# Interface edits in a minibinder against a putative restriction endonuclease

The target was a putative restriction endonuclease domain-containing protein from Synechococcaceae, or possibly one domain of it. Its site spanned an N-terminal helix and loop, neighboring strands, and a helix further along the chain.

Target sequence: MTLAARLDPYIRRYTFEEFHRLIESGQIEEPNQLELIDGLLVQKMTKGERHAAYCSRLYRLLVGLVQEQAIVRTQDPVQLPPNHEPEPDFAIVRFQQDEYRSRHPQPEDIYLIIEVADSSLTYDREVKLGLYAKAGIPNYWILNLQENCLETYSLPTGSGVYQKREAYTPEEKVGIPGIRAGELSLDQVFSIG

Starting binder, 63 residues: MTREEKVKRIREMLKELKKSDEYGVVDQYKPIDPEMDFDDWSDEEVEELLEIVKIVYYQNKMR

Modelled complex:
């Protein structure tokens, strides 16, 4: 890619190596608060009580349904070439004996990414969706706390769109991609209110 | 989106960003003049700028 020179006066972008070196150097006061998005160091949002409650509930349900078939990761990095390292609320990833101790999950390892969206809904739809689709993430879910529904996206394209979108109400059930007999009852999620 | 639509969207986002003193990115973004001339930019350069400005814009809106 030979395009970076035109943007250089306005944008400083980091590679994975530069990002990790910067984080490890101790020069950043709160490195845990950063994600790498298209080479930009983006500060993570402060989580509110509602977001945290839904994350806690969803985690318990997912672990119960997924069991030994895959690994449920929460708030941990995934590495998406060329230069994205987000920390999604959940990633359901292929089983690895070392629990990804040697490297973060990459697109070929990921069955599903889930973002729990309250104040971040527009960002999750306008920025994260395109990022995940371009990376080839086969399934992306937005648990939409503003409208009380689950948005599911599948069939990604390299242009940054998903060809299939569905919306599920709290009265419905949805299968967890890649998981046998893993059906999530959305009323168990949204019963928090 | 056509090139013209992308440029229009870029200008809209840049105008809104200009109203802000802070951005949701760590010291990596220098404000771009919304009235900047893009005529000699390639389509790929315009597309890349659109994607970068979207990140800054939507991050700023969440603040």
């Amino acid at each position: 890619m030979t395009l970076a020179a035109r943007l250089d006066p306005y944008i400083r972008r980091y590679t994975f190596e530069e990002f990790h070196r910067l984080i490890e150097s101790g020069q950043i006061e709160e490195p845990n608060q950063l994600e790498l998005i298209d080479g930009l160091l983006v500060q993570k949002m402060t989580k509110g009580e509602r977001h945290a409650a839904y994350c806690s509930r969803l985690y318990r349900l997912l672990v119960g349904l997924v069991q030994e078939q895959a690994i449920v990761r929460t708030q941990d990095p995934v590495q998406l070439p060329p230069n994205h390292e987000p920390e999604p609320d959940f990633a359901i990833v292929r089983f690895q004996q070392d629990e990804y101790r040697s490297r973060h999950p990459q697109p070929e390892d990921i069955y599903l990414i889930i973002e729990v969206a309250d104040s971040s809904l527009t960002y999750d739809r306008e920025v994260k969706l395109g990022l995940y689709a371009k990376a080839g993430i086969p399934n992306y879910w937005i648990l939409n706390l503003q409208e009380n529904c689950l948005e599911t996206y599948s069939l990604p394209t390299g242009s940054g769109v998903y060809q299939k979108r569905e919306a599920y109400t709290p009265e419905e059930k949805v299968g967890i991609p890649g998981i046998r007999a893993g059906e999530l009852s959305l009323d168990q999620v949204f019963s928090i209110g | 989106m056509t090139r013209e639509e992308k440029v229009k969207r870029i200008r809209e986002m840049l105008k809104e960003l200009k109203k802000s003193d802070e951005y949701g990115v760590v010291d990596q973004y220098k404000p771009i003049d919304p009235e900047m001339d893009f005529d000699d930019w390639s389509d790929e350069e315009v597309e890349e700028l659109l994607e970068i400005v979207k990140i800054v814009y939507y991050q700023n809106k969440m603040r």

A long binder loop ran along target Tyr10 to Arg12 and the strand from Leu40 to Gln43. The binder's second helix stretched from target Leu3, across Leu40, to Met45 and Tyr123. Every structure and binding outcome here was computed, not measured. Each candidate was compared with the parent sequence, meaning the best design up to that point.

## 1. Met62Phe

Modeling suggested that the binder lost affinity with Met62Phe. At the end of the second helix, methionine had rested against target Met45, Ser120 and Tyr123. Phenylalanine kept Met45 but traded the others for Ser119 and Thr122, while the binder loop lost backbone hydrogen bonds to target Leu41 and Gln43. A rigid ring may have fitted this patch less well than a flexible chain.

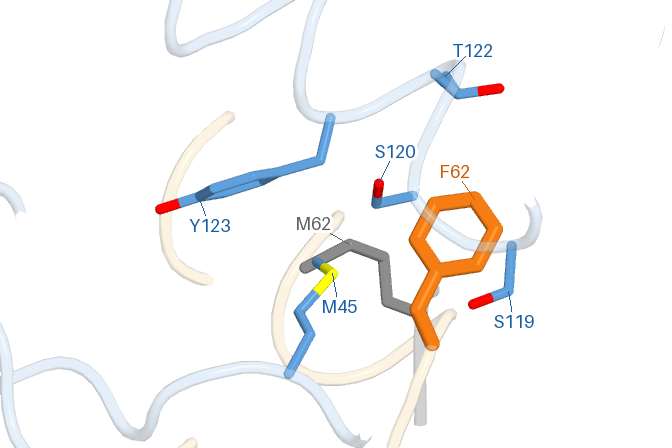
Met62Phe, with the old side chain gray, the new one orange, and target residues including Met45 and Tyr123 blue. Each close-up shows one of several predicted models, with close polar atoms joined by dashes; the description keeps to bonds found in a majority of the models.

## 2. Ile55Tyr

The Ile55Tyr variant was predicted to bind far worse. Isoleucine had anchored the second helix against target Ile37, Asp38 and Leu40, and with tyrosine the binder could not be placed reliably. There was probably too little room for the larger ring.

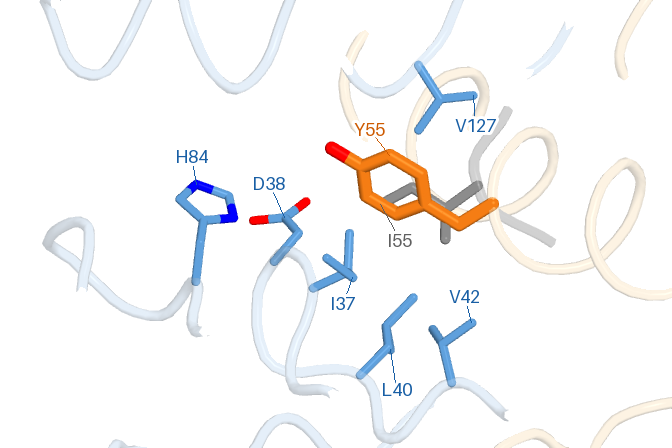
Ile55Tyr beside target Ile37, Asp38, Leu40 and Val42.

## 3. Leu49Ala + Lys54Arg

Following Leu49Ala + Lys54Arg, both in the second helix, computed binding was weaker. Alanine only grazed target Leu7, which leucine had packed against. Arginine lost lysine's hydrogen bond to the backbone of target Glu126. New contacts, including a salt bridge from binder Glu51 to target Lys134, apparently did not compensate, and either edit could have been responsible.

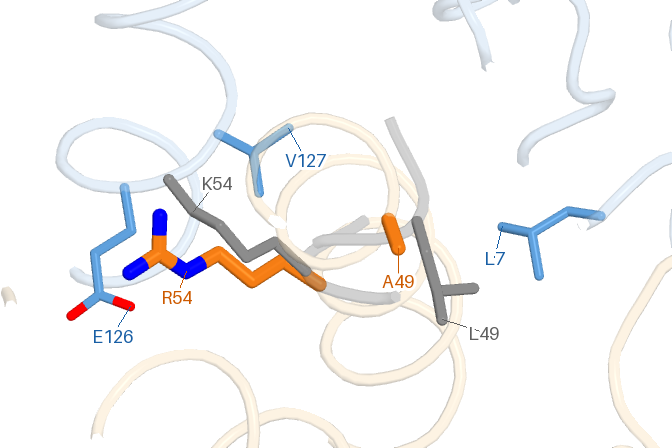
Leu49Ala + Lys54Arg with target Leu7, Glu126 and Val127.

## 4. Ile32Leu + Met36Lys

The Ile32Leu + Met36Lys variant's predicted engagement with the target faded sharply. Both original loop residues had leaned on target Tyr10. Leucine still did, but lysine found no lasting partner. Losing nonpolar cover over the ring was a plausible cause, although neither edit was tested alone.

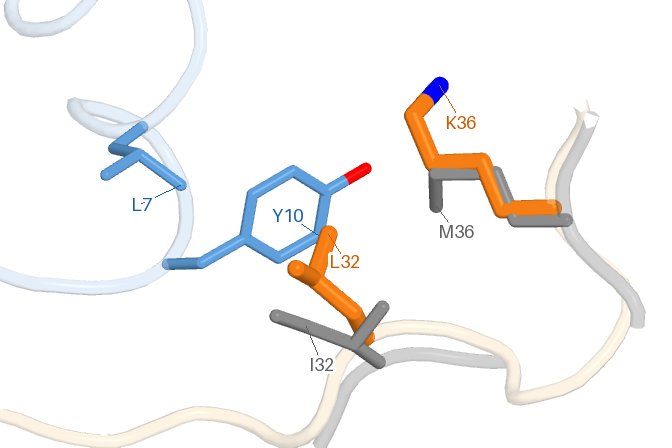
Ile32Leu + Met36Lys near target Leu7 and Tyr10.

## 5. Asp40Glu + Glu48Gln

For Asp40Glu + Glu48Gln, modeled binding was on a par with the parent sequence, which was retained. In the binder loop, Glu40 kept the backbone hydrogen bond to target Arg6 but lost the salt bridge. In the helix, Gln48 gave up target Leu7 and the salt bridge to Arg13, instead hydrogen bonding to the backbone of target Thr2 and Ala4. Those bonds may have offset the losses, or the charge pairs contributed little.

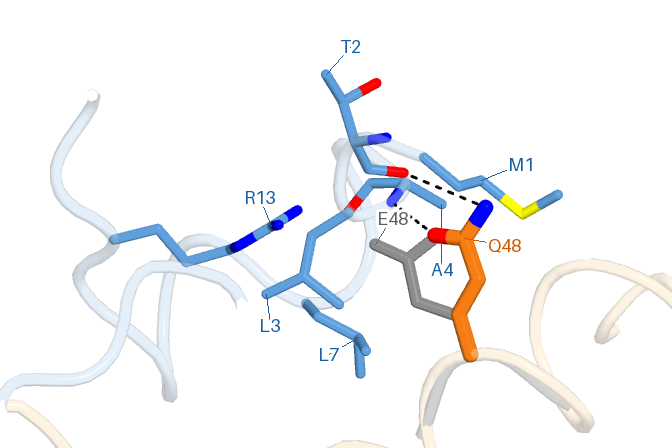
Glu48Gln with target Met1 to Ala4, Leu7 and Arg13.

## 6. Glu44Met

The modeled complex suggested that Glu44Met left binding about unchanged, and it was not kept. Early in the second helix, glutamate had touched target Leu3, whereas methionine made no consistent contact. That interaction therefore seemed dispensable.

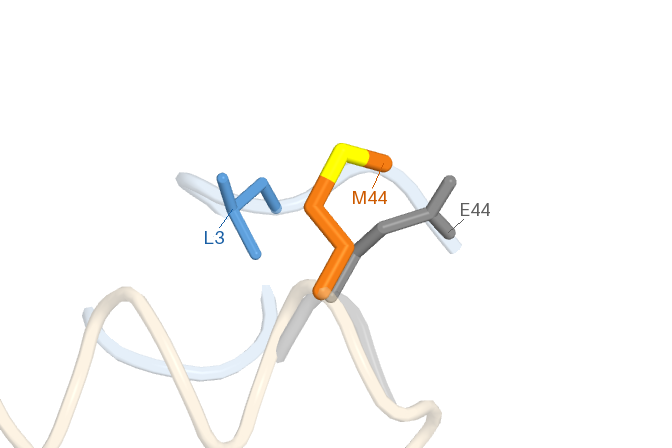
Glu44Met next to target Leu3.

## 7. Ile32Phe + Trp41Lys

Modeling suggested a large loss of affinity upon Ile32Phe + Trp41Lys. In the binder loop, Ile32 had contacted target Tyr10, and Trp41 had lain against target Arg6 and Leu7. No trustworthy pose emerged for the variant. Lysine may have put a positive charge beside Arg6 while removing a broad packing surface, or phenylalanine may have crowded Tyr10.

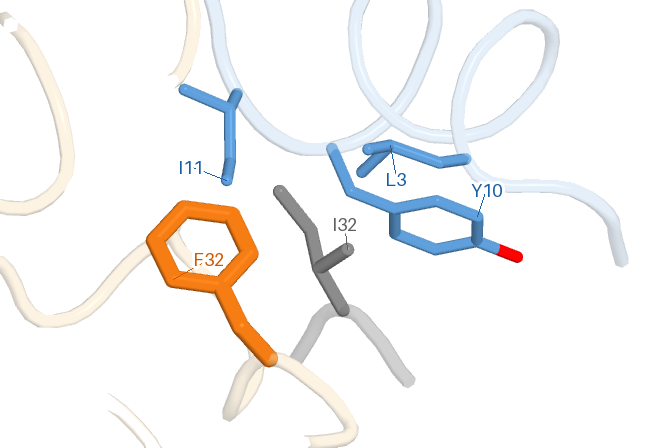
Ile32Phe with target Leu3, Tyr10 and Ile11.

## 8. Asp40Glu

Asp40Glu alone was predicted to bind about equally, so the parent sequence stayed. This loop residue again kept its backbone hydrogen bond to target Arg6 and lost the salt bridge. Elsewhere, binder Glu51 paired with target Lys134 but approached the like-charged Asp38. The Arg6 bridge looked nonessential, as surface charge pairs competing with water often are.

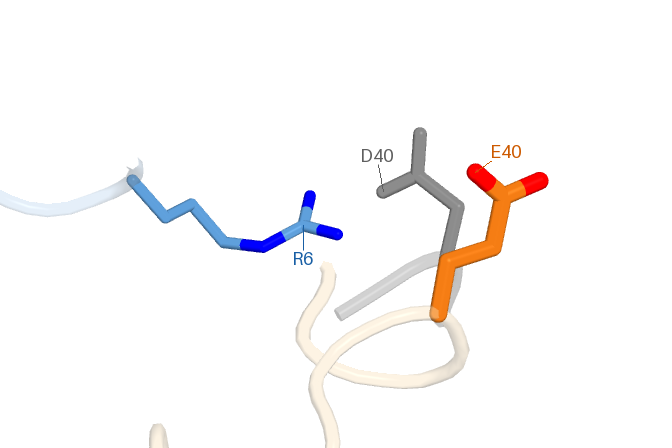
Asp40Glu beside target Arg6.

## 9. Gln28Asn

Following Gln28Asn, the binder was predicted to bind more strongly, and this became the parent sequence. Glutamine had reached from the loop to hydrogen bond with the backbone of target Arg12, Gly39 and Leu41. Asparagine kept the Arg12 and Leu41 bonds but lost Gly39 and the packing against target Tyr14. These contacts did not explain the gain, though a shorter amide may have cost less flexibility to hold in place.

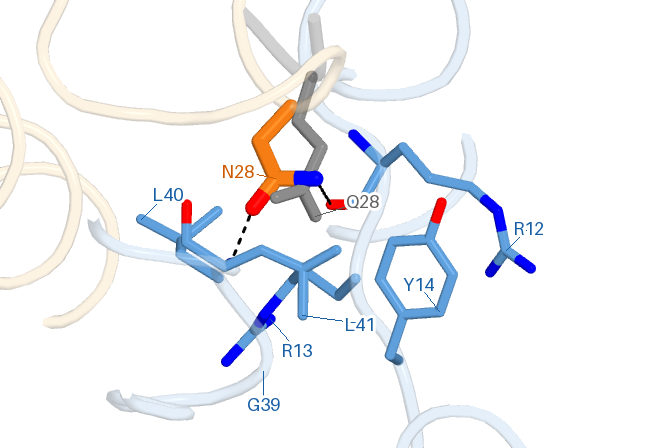
Gln28Asn among target Arg12, Tyr14, Gly39 and Leu41.

## 10. Asn28Leu

With Asn28Leu, predicted engagement faded. The loop residue lost its hydrogen bonds to target Arg12 and Leu41 and settled against Ile11, while binder Asp27 took over the backbone pairing with Arg12. Leucine resembles asparagine in size, so the missing amide was the likely problem.

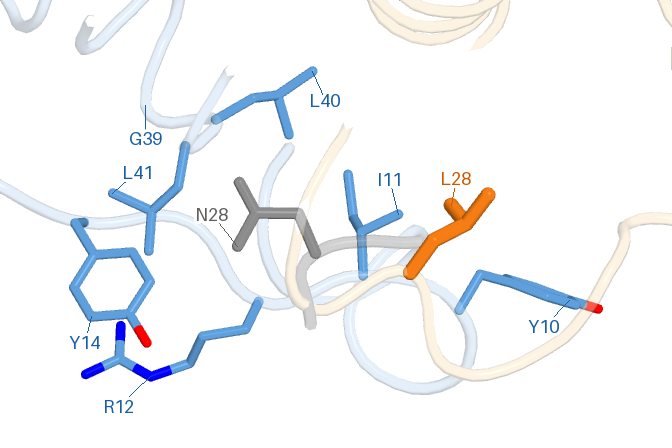
Asn28Leu with target Ile11, Arg12, Leu40 and Leu41.

## 11. Met62Phe

Met62Phe, now alongside Asn28, gave a loss in computed binding relative to the parent sequence. The ring met target Met45 and Thr122 but again gave up Ser120 and Tyr123, strengthening the case that methionine's fit there mattered.

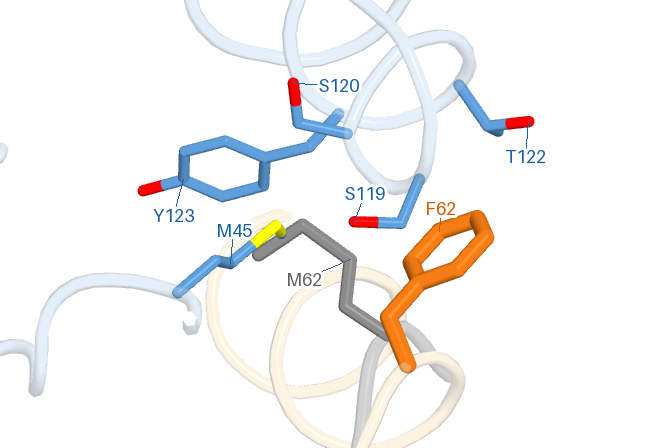
Met62Phe with target Met45, Ser120, Thr122 and Tyr123.

## 12. Asp27His

The modeled complex suggested that Asp27His tightened binding, and it was carried forward. Aspartate had only brushed target Arg12. Histidine packed against target Leu34, hydrogen bonded to Gln43 and took over the backbone pairing with Leu41 from binder Val26. Pairing with target Gln43 likewise passed from binder Gly24 to Val25. The loop had thus shifted register by one residue, perhaps because histidine could offer both a flat packing face and a polar edge.

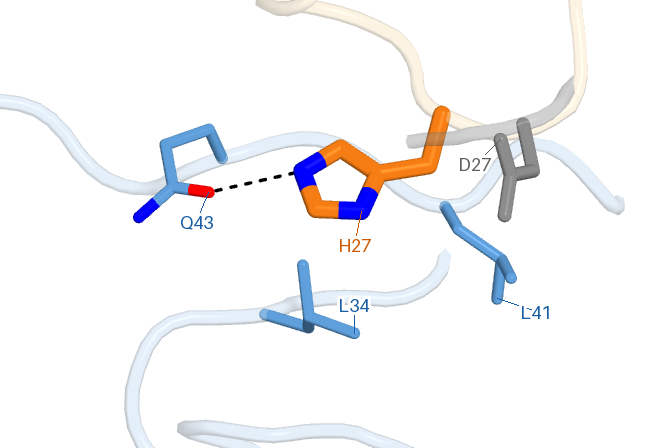
Asp27His with target Leu34, Leu41 and Gln43.

## 13. Met62Ser

Modeling suggested that Met62Ser cost the binder affinity. Serine retained target Met45 but seemed too short to reach Ser120 and Tyr123. The neighboring binder Arg63 also lost its hold on target Gln43 and Met45.

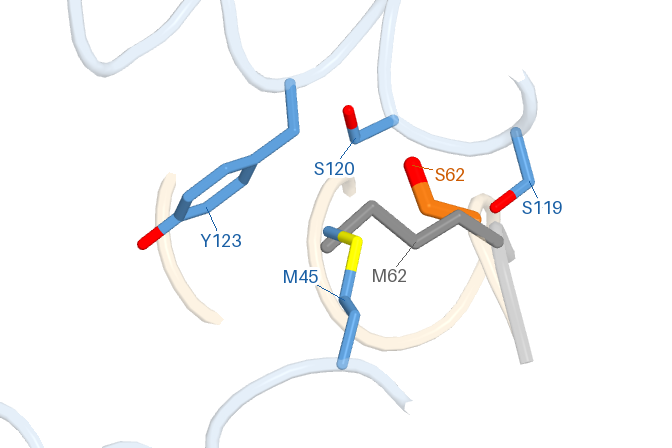
Met62Ser with target Met45, Ser119, Ser120 and Tyr123.

## 14. Met62Trp

The Met62Trp variant was predicted to bind far worse. Tryptophan made no stable contact in place of methionine's, and binder Gln59 lost its hydrogen bond to target Tyr123. Taken with phenylalanine and serine, this suggested a patch that needed reach but tolerated bulk poorly.

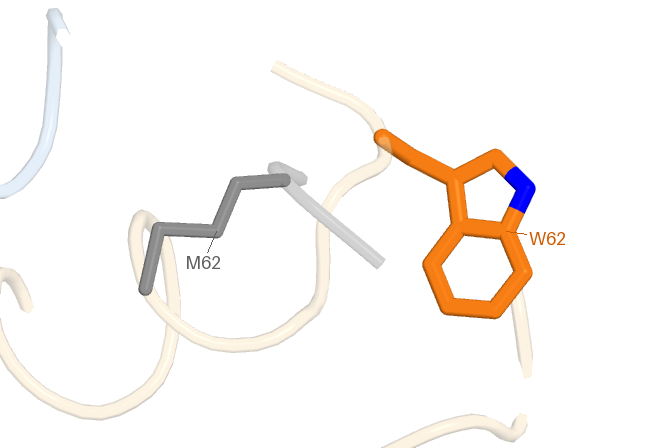
Met62Trp, with the old binder laid onto the new pose and no target residue near enough to draw.

## 15. Glu45Asp + Ile52Leu

Following Glu45Asp + Ile52Leu, computed binding was stronger, and both helix edits were kept. Binder Asp45 stayed against target Leu3 but lost its contact and salt bridge with Arg6. Binder Leu52 kept target Arg13 and Leu40 and added Asp38. Leucine's different branching may have suited that surface, but the gain could not be assigned to either edit.

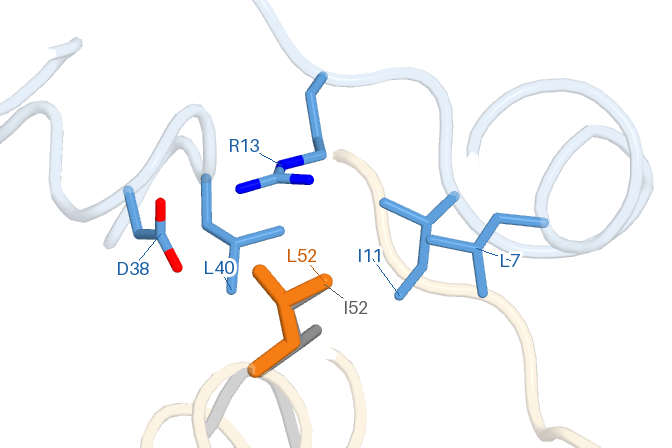
Ile52Leu with target Arg13, Asp38 and Leu40.

## 16. Tyr58Lys

The Tyr58Lys variant's predicted engagement fell steeply. Tyrosine had bridged from the second helix to target Thr122, Tyr123, Glu126 and Val127, whereas lysine yielded no dependable complex. A slender charged chain probably could not replace the ring's packing, even with Glu126 nearby.

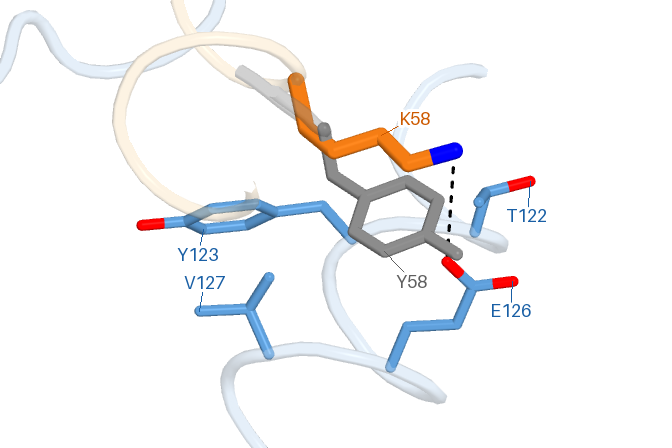
Tyr58Lys with target Thr122, Tyr123, Glu126 and Val127.

## The best design and what this target wants

The best design was candidate 15, carrying Asp27His + Gln28Asn + Glu45Asp + Ile52Leu. It was predicted to bind far better than the start, with a confidently modeled interface.

Final sequence: MTREEKVKRIREMLKELKKSDEYGVVHNYKPIDPEMDFDDWSDEDVEELLELVKIVYYQNKMR

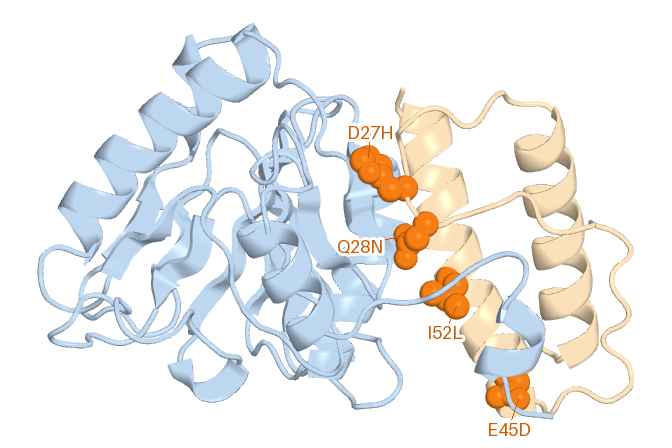
The final complex, with the target pale blue, the binder pale orange and side chains that differ from the start as orange spheres.

In the binder loop, the predictions favored histidine at 27, pairing with the target strand, and a short amide at 28, bonding to the target backbone. They also supported keeping Ile32 and Met36 on target Tyr10 and Trp41 on target Arg6, though that evidence came only from paired edits.

Along the binder helix, they favored a compact aliphatic residue at 55, tyrosine at 58 and flexible methionine at 62, plus Asp45 and Leu52 together. The tested changes at binder positions 40, 44 and 48 were tolerated, and individual salt bridges seemed to matter less than fit. The predictions argued against leucine at 28, a bulky ring at 55 or 62, serine at 62, and lysine at 58.